Designing a minibinder for the molecular chaperone Tir

The target is the molecular chaperone Tir from Pseudomonadota, possibly a single domain of it.

Target sequence: MKTIKDFQDFLAAVRSETGIDAMTADEDGLMSVRVNDEFNLNLQFIEASGKILCFVETATLPQDAPASVYRELLAAALFGSETAGGYFALESKTGAVVYNYLFDSDRVEADVEQFVETLEKILQLCGMWAMRIEDLLKESEPEHQIEQVTTGRIYP

Starting binder: QPFLSALELLRSLNLKAIPPDDPADLIFLKSYDFVDGGVEYTMYEYYSEVLGRFRYRIKRKDEEEQ

Predicted starting complex, target first:
């Protein structure tokens, strides 16, 4: 893809085949959809590089979030080991934790199935990290820090 | 589901349209320029009080005026 119009035309073809009208890019090349009532998935086409930036707001950290949250996010990024080819970044003013993944738009056009599979993996990853961050924030609360209480439950 | 068609996989995600933001609900925080692929872009940052979330827009700074 070279232009925002090419990206819009790609999404129009996807809408035609799926009936999913929500997959619509605006005049600036941004598509935003709500996924499973859980996440806002954003796809921004960037004309200069022919890239599609995928970003997902995964969590919002309080100002006093413990260092362990930041440490685990940084550790996950080492060699991309736990970030599925993308990365988490912090918007330091609001505490937003945002997942970023960069698609090559030529490869997206060549293999739509792989593009959609990667989107699903991204959303699963964001779901897992949203839960992990919530757990880490709970562990840091003074009322709960003495308890590494395991339930001892293996499975219901 | 390793080999669902792309169509079935998309449907499984339950994609829904996001209602447009009401401009009256957005607080402009700041904008700043950045360069990607040798081209200048502007990042616009907003906060939505209704959603309690950070909002972004990326716009190409000068391409349309060439």

Every structure and outcome here comes from computer prediction, and none has been measured.

Trial 1. Suppose the binder had tyrosine in place of Leu10, phenylalanine in place of Ala17 and arginine in place of Ile58. Would that upgrade binding? Prediction: no, a large downgrade. Originally, Leu10 rests on the target's Met23 and Val116, Ala17 on its Ala22, and Ile58 on its Gln44. All three replacements add bulk and may crowd the interface, but the variant has no reliable placement to inspect.

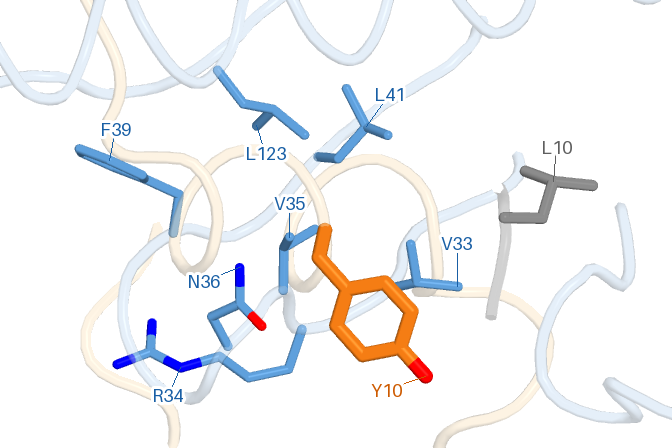
Tyrosine (orange) in place of Leu10 (gray), overlaid on the earlier pose near target Val33, Val35 and Leu123 (blue). The close-ups each come from a single predicted structure, whose polar contacts are dashed; the discussion ignores those that don't recur across predictions.

Trial 2. Does the binder hold on more tightly with glutamate in place of Phe3, glutamine in place of Glu45 and aspartate in place of Gly52? Prediction: seemingly yes. Glu45 sits near the target's negative Glu91, and neutral glutamine packs there instead, plausibly relieving repulsion. Positions 3 and 52 make no lasting contact, though the binder's helix shifts, moving Ala6 from target Glu113 to Glu117 and Glu120. All three replacements carry forward.

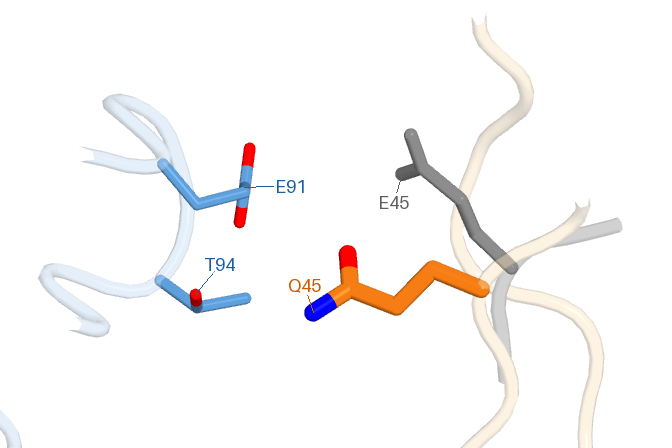
Glutamine in place of Glu45, with target Glu91 and Thr94.

Trial 3. Would skipping a variant with phenylalanine in place of Glu3 and glycine in place of Asp52 mean missing a better binder? Prediction: no, binding declines. Phe3 only grazes target Glu113, Gly52 has no lasting contact, and binder Ala6 returns to Glu113. Since Gln45 is still present, at least one of the two acidic residues appears to help, though direct contacts do not explain how.

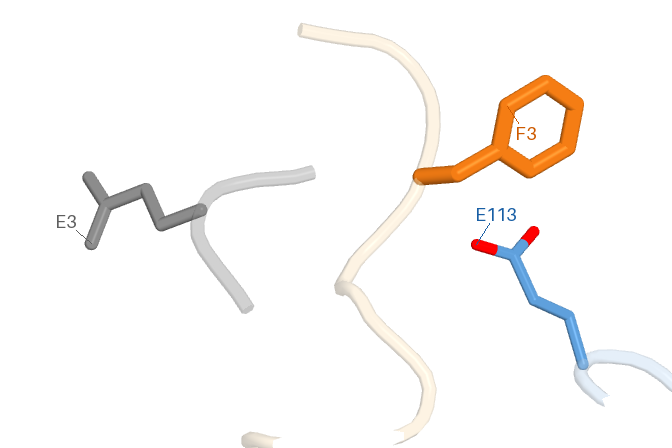
Phenylalanine in place of Glu3 near target Glu113, with the old binder overlaid on the new pose.

Trial 4. Is complex formation favoured by isoleucine in place of Arg11, aspartate in place of Asn14 and histidine in place of Tyr56? Prediction: it is disfavoured. The helix residue Arg11 hydrogen-bonds to the backbone of target Thr18, whereas isoleucine can only pack, here against target Ile20. Asp14 keeps the backbone bonds to target Asn36, and His56 stays on target Phe55. The lost hydrogen bond is one possible cause.

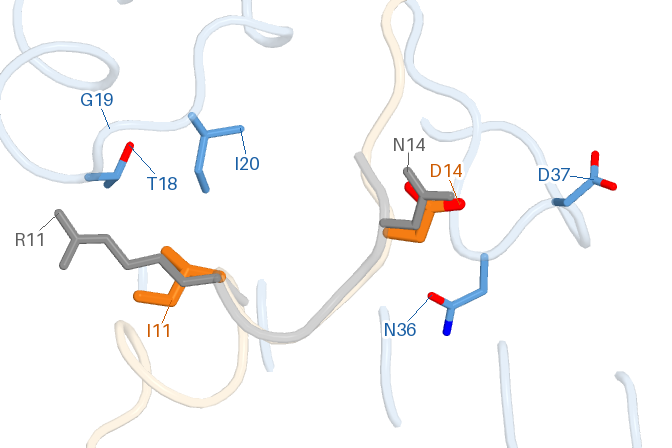
Aspartate in place of Asn14 and isoleucine in place of Arg11, with target Thr18, Ile20, Asn36 and Asp37.

Trial 5. Which binds more strongly, the best design so far or a variant with leucine in place of Lys30 and tryptophan in place of Arg53? Prediction: the best design so far, by a wide margin. These strand residues lie against the target's Lys93 and Arg34 respectively, so removing their positive charges might seem helpful. Yet the variant finds no dependable pose, and the old contacts do not reveal why.

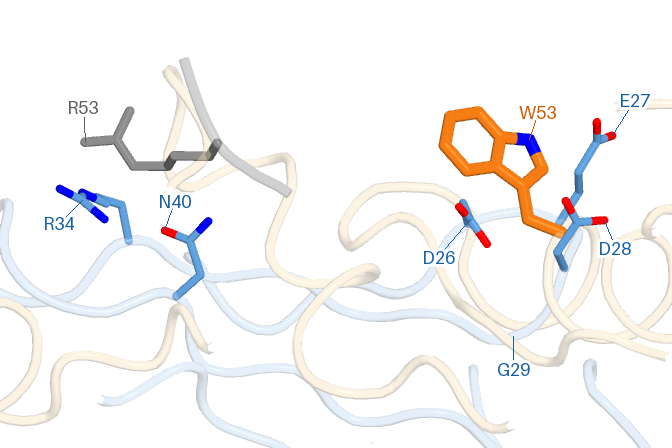
Tryptophan in place of Arg53, overlaid on the earlier pose near target Asp28, Arg34 and Asn40.

Trial 6. Would methionine in place of Leu7, aspartate in place of Tyr41 and valine in place of Met43 be an upgrade? Prediction: no, a steep downgrade. Leu7 touches target Thr18, and Met43 just brushes target Leu53. Tyr41 does more, covering the target's Ile46 and Ala48 and hydrogen-bonding to the Ala48 backbone. Short, charged aspartate is a poor substitute for that ring, although the variant's pose is too uncertain to assign blame.

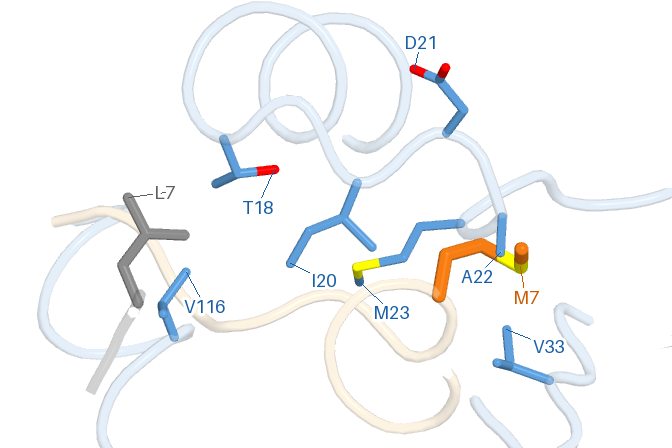
Methionine in place of Leu7, overlaid on the earlier pose near target Thr18, Ile20 and Val116.

Trial 7. Does the grip tighten with serine in place of Leu13 and tyrosine in place of both Gly37 and Arg53? Prediction: seemingly not; it loosens. Tyr37 settles against target Ser49, and Tyr53 trades a like-charge pairing with target Arg34 for a hydrogen bond. However, little Ser13 hardly reaches the target's Val35 and Asn36, which leucine covers. That lost packing may outweigh the gains.

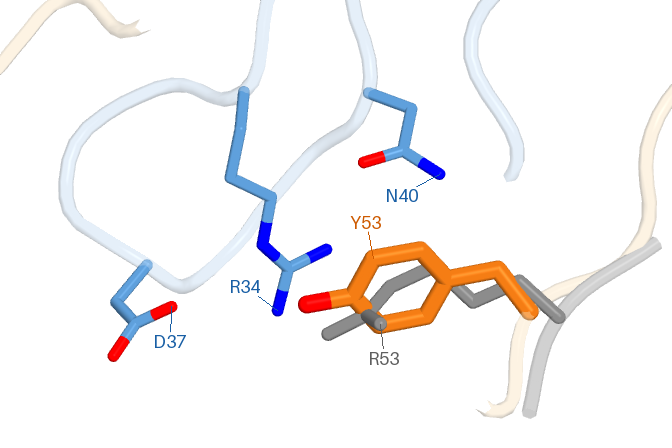
Tyrosine in place of Arg53, with target Arg34, Asp37 and Asn40.

Trial 8. Would we overlook a better binder by dropping the variant with arginine in place of both Asn14 and Lys16, and aspartate in place of Tyr41? Prediction: no, binding falls sharply. Asn14 and Lys16 pair backbone to backbone with target Asn36 and Arg34, which arginine could in principle also do. No trustworthy pose emerges, and suspicion falls on Asp41, shared with trial 6.

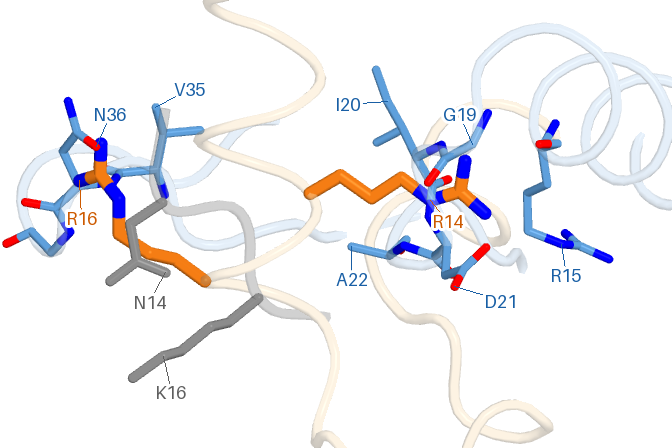
Arginine in place of Lys16 and Asn14, overlaid on the earlier pose near target Ile20, Asn36 and Asp37.

Trial 9. Do lysine in place of Tyr32 and leucine in place of Phe54 favour or disfavour the complex? Prediction: they disfavour it. Tyr32 packs against target Glu91 and hydrogen-bonds to it, while lysine makes no lasting contact despite its complementary charge. Phe54 spans the target's Glu57, Thr94 and Ala96, but leucine keeps only Thr94. Either loss could matter.

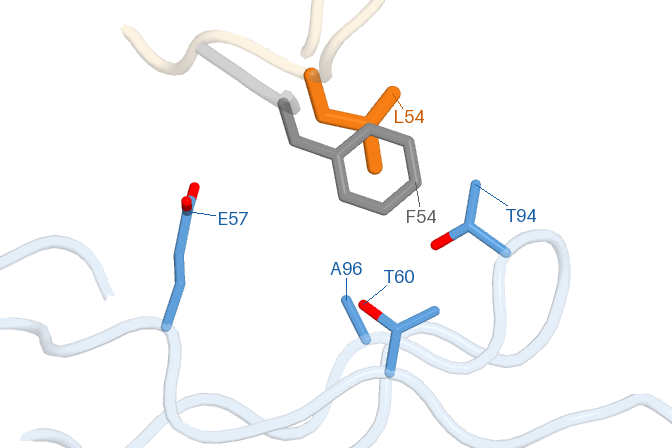
Leucine in place of Phe54, with target Glu57, Thr94 and Ala96.

Trial 10. How does a variant with methionine in place of Leu13 and leucine in place of Phe54 rank against the best design so far? Prediction: it binds less strongly. Met13 reaches target Leu123 but gives up target Val35, and Leu54 only skims the patch that phenylalanine covers. In this setting, simply keeping both side chains hydrophobic seems insufficient.

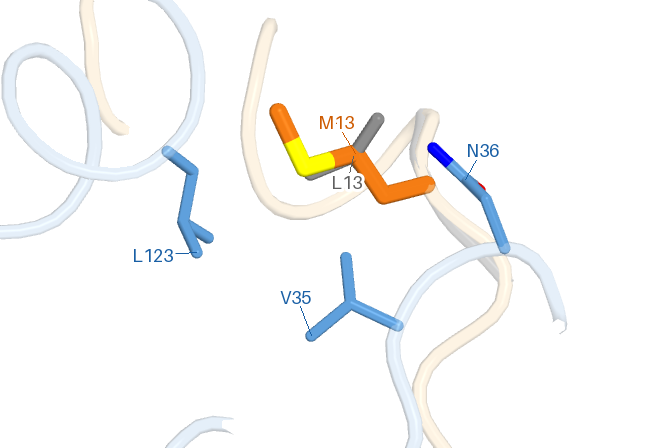
Methionine in place of Leu13, with target Val35, Asn36 and Leu123.

Trial 11. Suppose we put glutamate in place of Asn14, tryptophan in place of Ala17 and tyrosine in place of Ile18. Is that an upgrade? Prediction: no, a severe downgrade, with no convincing pose. Ala17 meets target Ala22, while Ile18 nestles against the target's Ser32, Val33, Arg34 and Asn40. Large rings may disrupt the backbone pairing that runs from Asn14 to Ile18. Trial 1 also puts a ring at position 17.

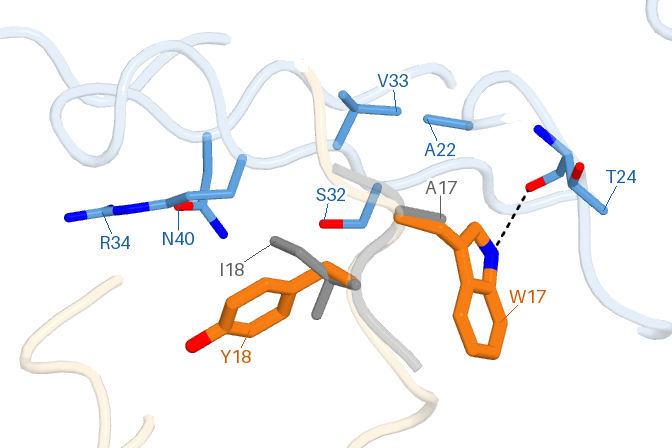
Tyrosine in place of Ile18 and tryptophan in place of Ala17, with target Ala22, Ser32 and Arg34.

Trial 12. Is the target held more tightly with phenylalanine in place of Leu9 and arginine in place of Lys30? Prediction: seemingly yes. On the target's helix, Phe9 keeps leucine's contact with Glu120 and extends to Gln124. Arg30 still lies against target Lys93 and adds a salt bridge to target Glu91. Broader packing and charge pairing could each contribute, and both replacements carry forward.

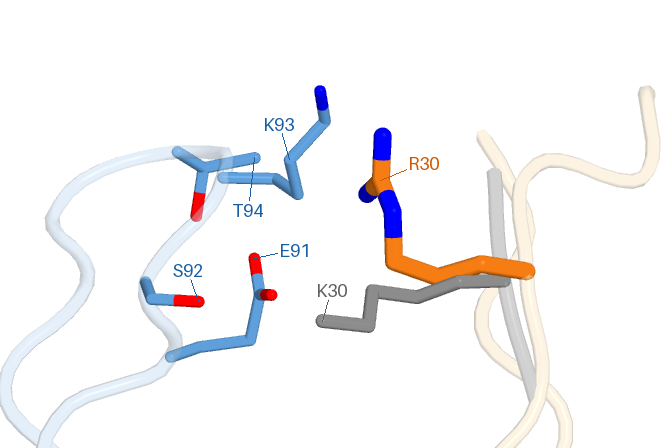
Arginine in place of Lys30, with target Glu91, Ser92 and Lys93.

Trial 13. Would passing over leucine in place of Phe9, methionine in place of Leu13 and leucine in place of Asp36 cost us a better binder? Prediction: no, binding weakens. Leu9 loses target Gln124, and Met13 again abandons target Val35 for Leu123. Leu36 stays on target Ile46 but swaps a hydrogen bond to target Ser49 for packing. These effects cannot be separated.

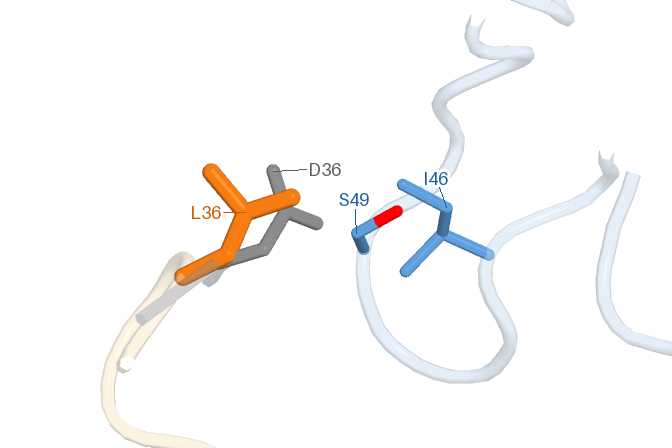
Leucine in place of Asp36, with target Ile46 and Ser49.

Trial 14. Is the complex favoured with lysine in place of Leu13, isoleucine in place of Tyr32 and glutamate in place of Arg57? Prediction: it is strongly disfavoured, with no credible pose. Arg57 forms salt bridges with the target's Asp26 and Asp28, which would probably repel glutamate. Lysine also brings charge toward hydrophobic target Val35, and isoleucine cannot make tyrosine's hydrogen bond to target Glu91.

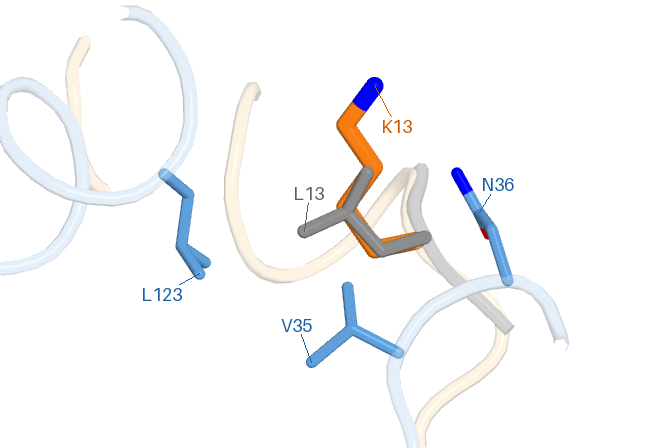
Lysine in place of Leu13, with target Val35, Asn36 and Leu123.

Trial 15. Which is stronger, the best design so far or one with leucine in place of Ala6, tyrosine in place of Asn14 and proline in place of Tyr41? Prediction: the best design so far, by a long way. Of the target's Val116, Glu117 and Glu120, all touched by alanine, Leu6 keeps only Glu117. Tyr14 preserves the backbone bonds to target Asn36. Pro41 retains target Ile46 but loses both packing and hydrogen bonding to Ala48, so positions 6 and 41 are the likelier causes.

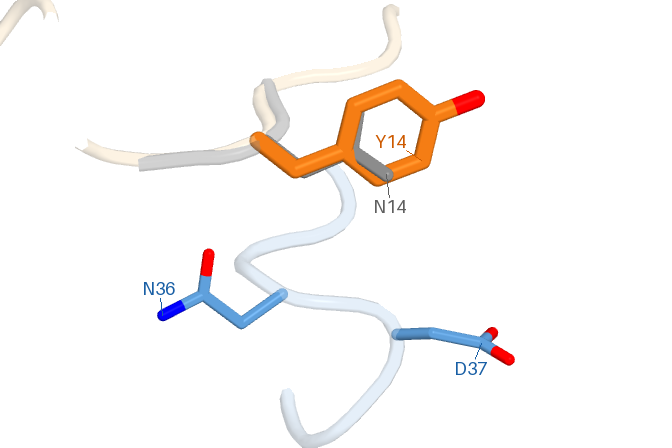
Tyrosine in place of Asn14, with target Asn36 and Asp37.

Trial 16. Would leucine in place of each of Asp36, Phe54 and Tyr56 upgrade binding? Prediction: yes, an upgrade. Leu36 gives up the hydrogen bond to target Ser49 but packs against Ile46, Ser49 and Lys51. Leu54 moves from target Thr94 to Glu57 and Glu91, its backbone bonding to Glu57, while Leu56 stays on target Phe55. Binder Leu29 gains contact with target Glu91 and Lys93 as Tyr32 loses Glu91. Leu36 and Leu54 both appear in earlier, weaker variants, so the benefit may depend on Leu56 or on the combination. All three are kept.

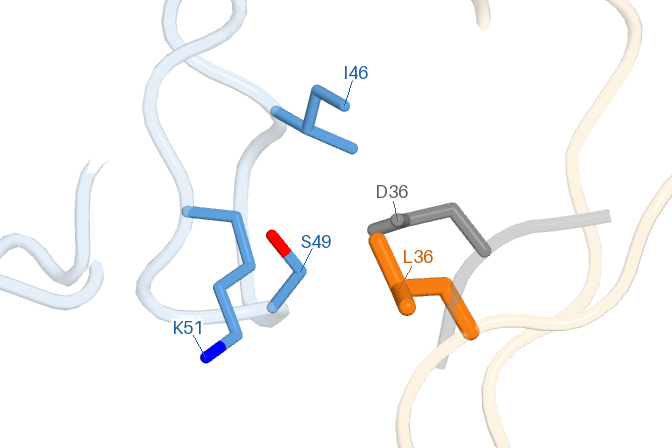
Leucine in place of Asp36, with target Ile46, Ser49 and Lys51.

The best design overall combines trials 2, 12 and 16 and is predicted to bind far better than the starting binder.

Final binder: QPELSALEFLRSLNLKAIPPDDPADLIFLRSYDFVLGGVEYTMYQYYSEVLDRLRLRIKRKDEEEQ

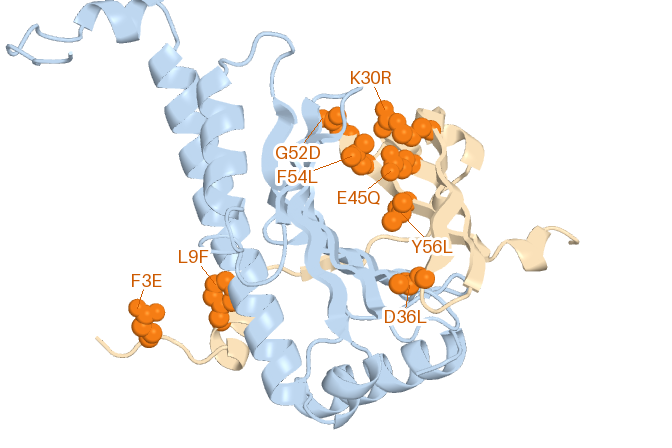
The final complex, with the target pale blue, the binder pale orange and side chains that differ from the start as orange spheres.

What does this target want from a binder? The predictions favour backbone pairing of binder positions 14, 16 and 18 with target Asn36, Arg34 and Ser32, with small Ala17 and hydrophobic Leu13, Leu15 and Ile18 alongside. On the binder's helix, they favour small Ala6, aromatic Phe9 and aliphatic Leu10 against the target's helix from Val116 to Gln124, with Arg11 bonding to target Thr18.

On the binder's other strands, they favour Tyr41 to pack and hydrogen-bond along the target's Ile46 to Ser49 loop, positive Arg30 and neutral Gln45 near target Glu91, and leucines at 36, 54 and 56 as a set. Glu3 and Asp52 seem worth keeping despite their lack of direct contact.

The predictions argue against replacing Tyr41 or Leu13, putting rings at position 17, and placing negative charge opposite the target's Asp26 and Asp28. Every trial changes several residues, so these preferences remain inferences.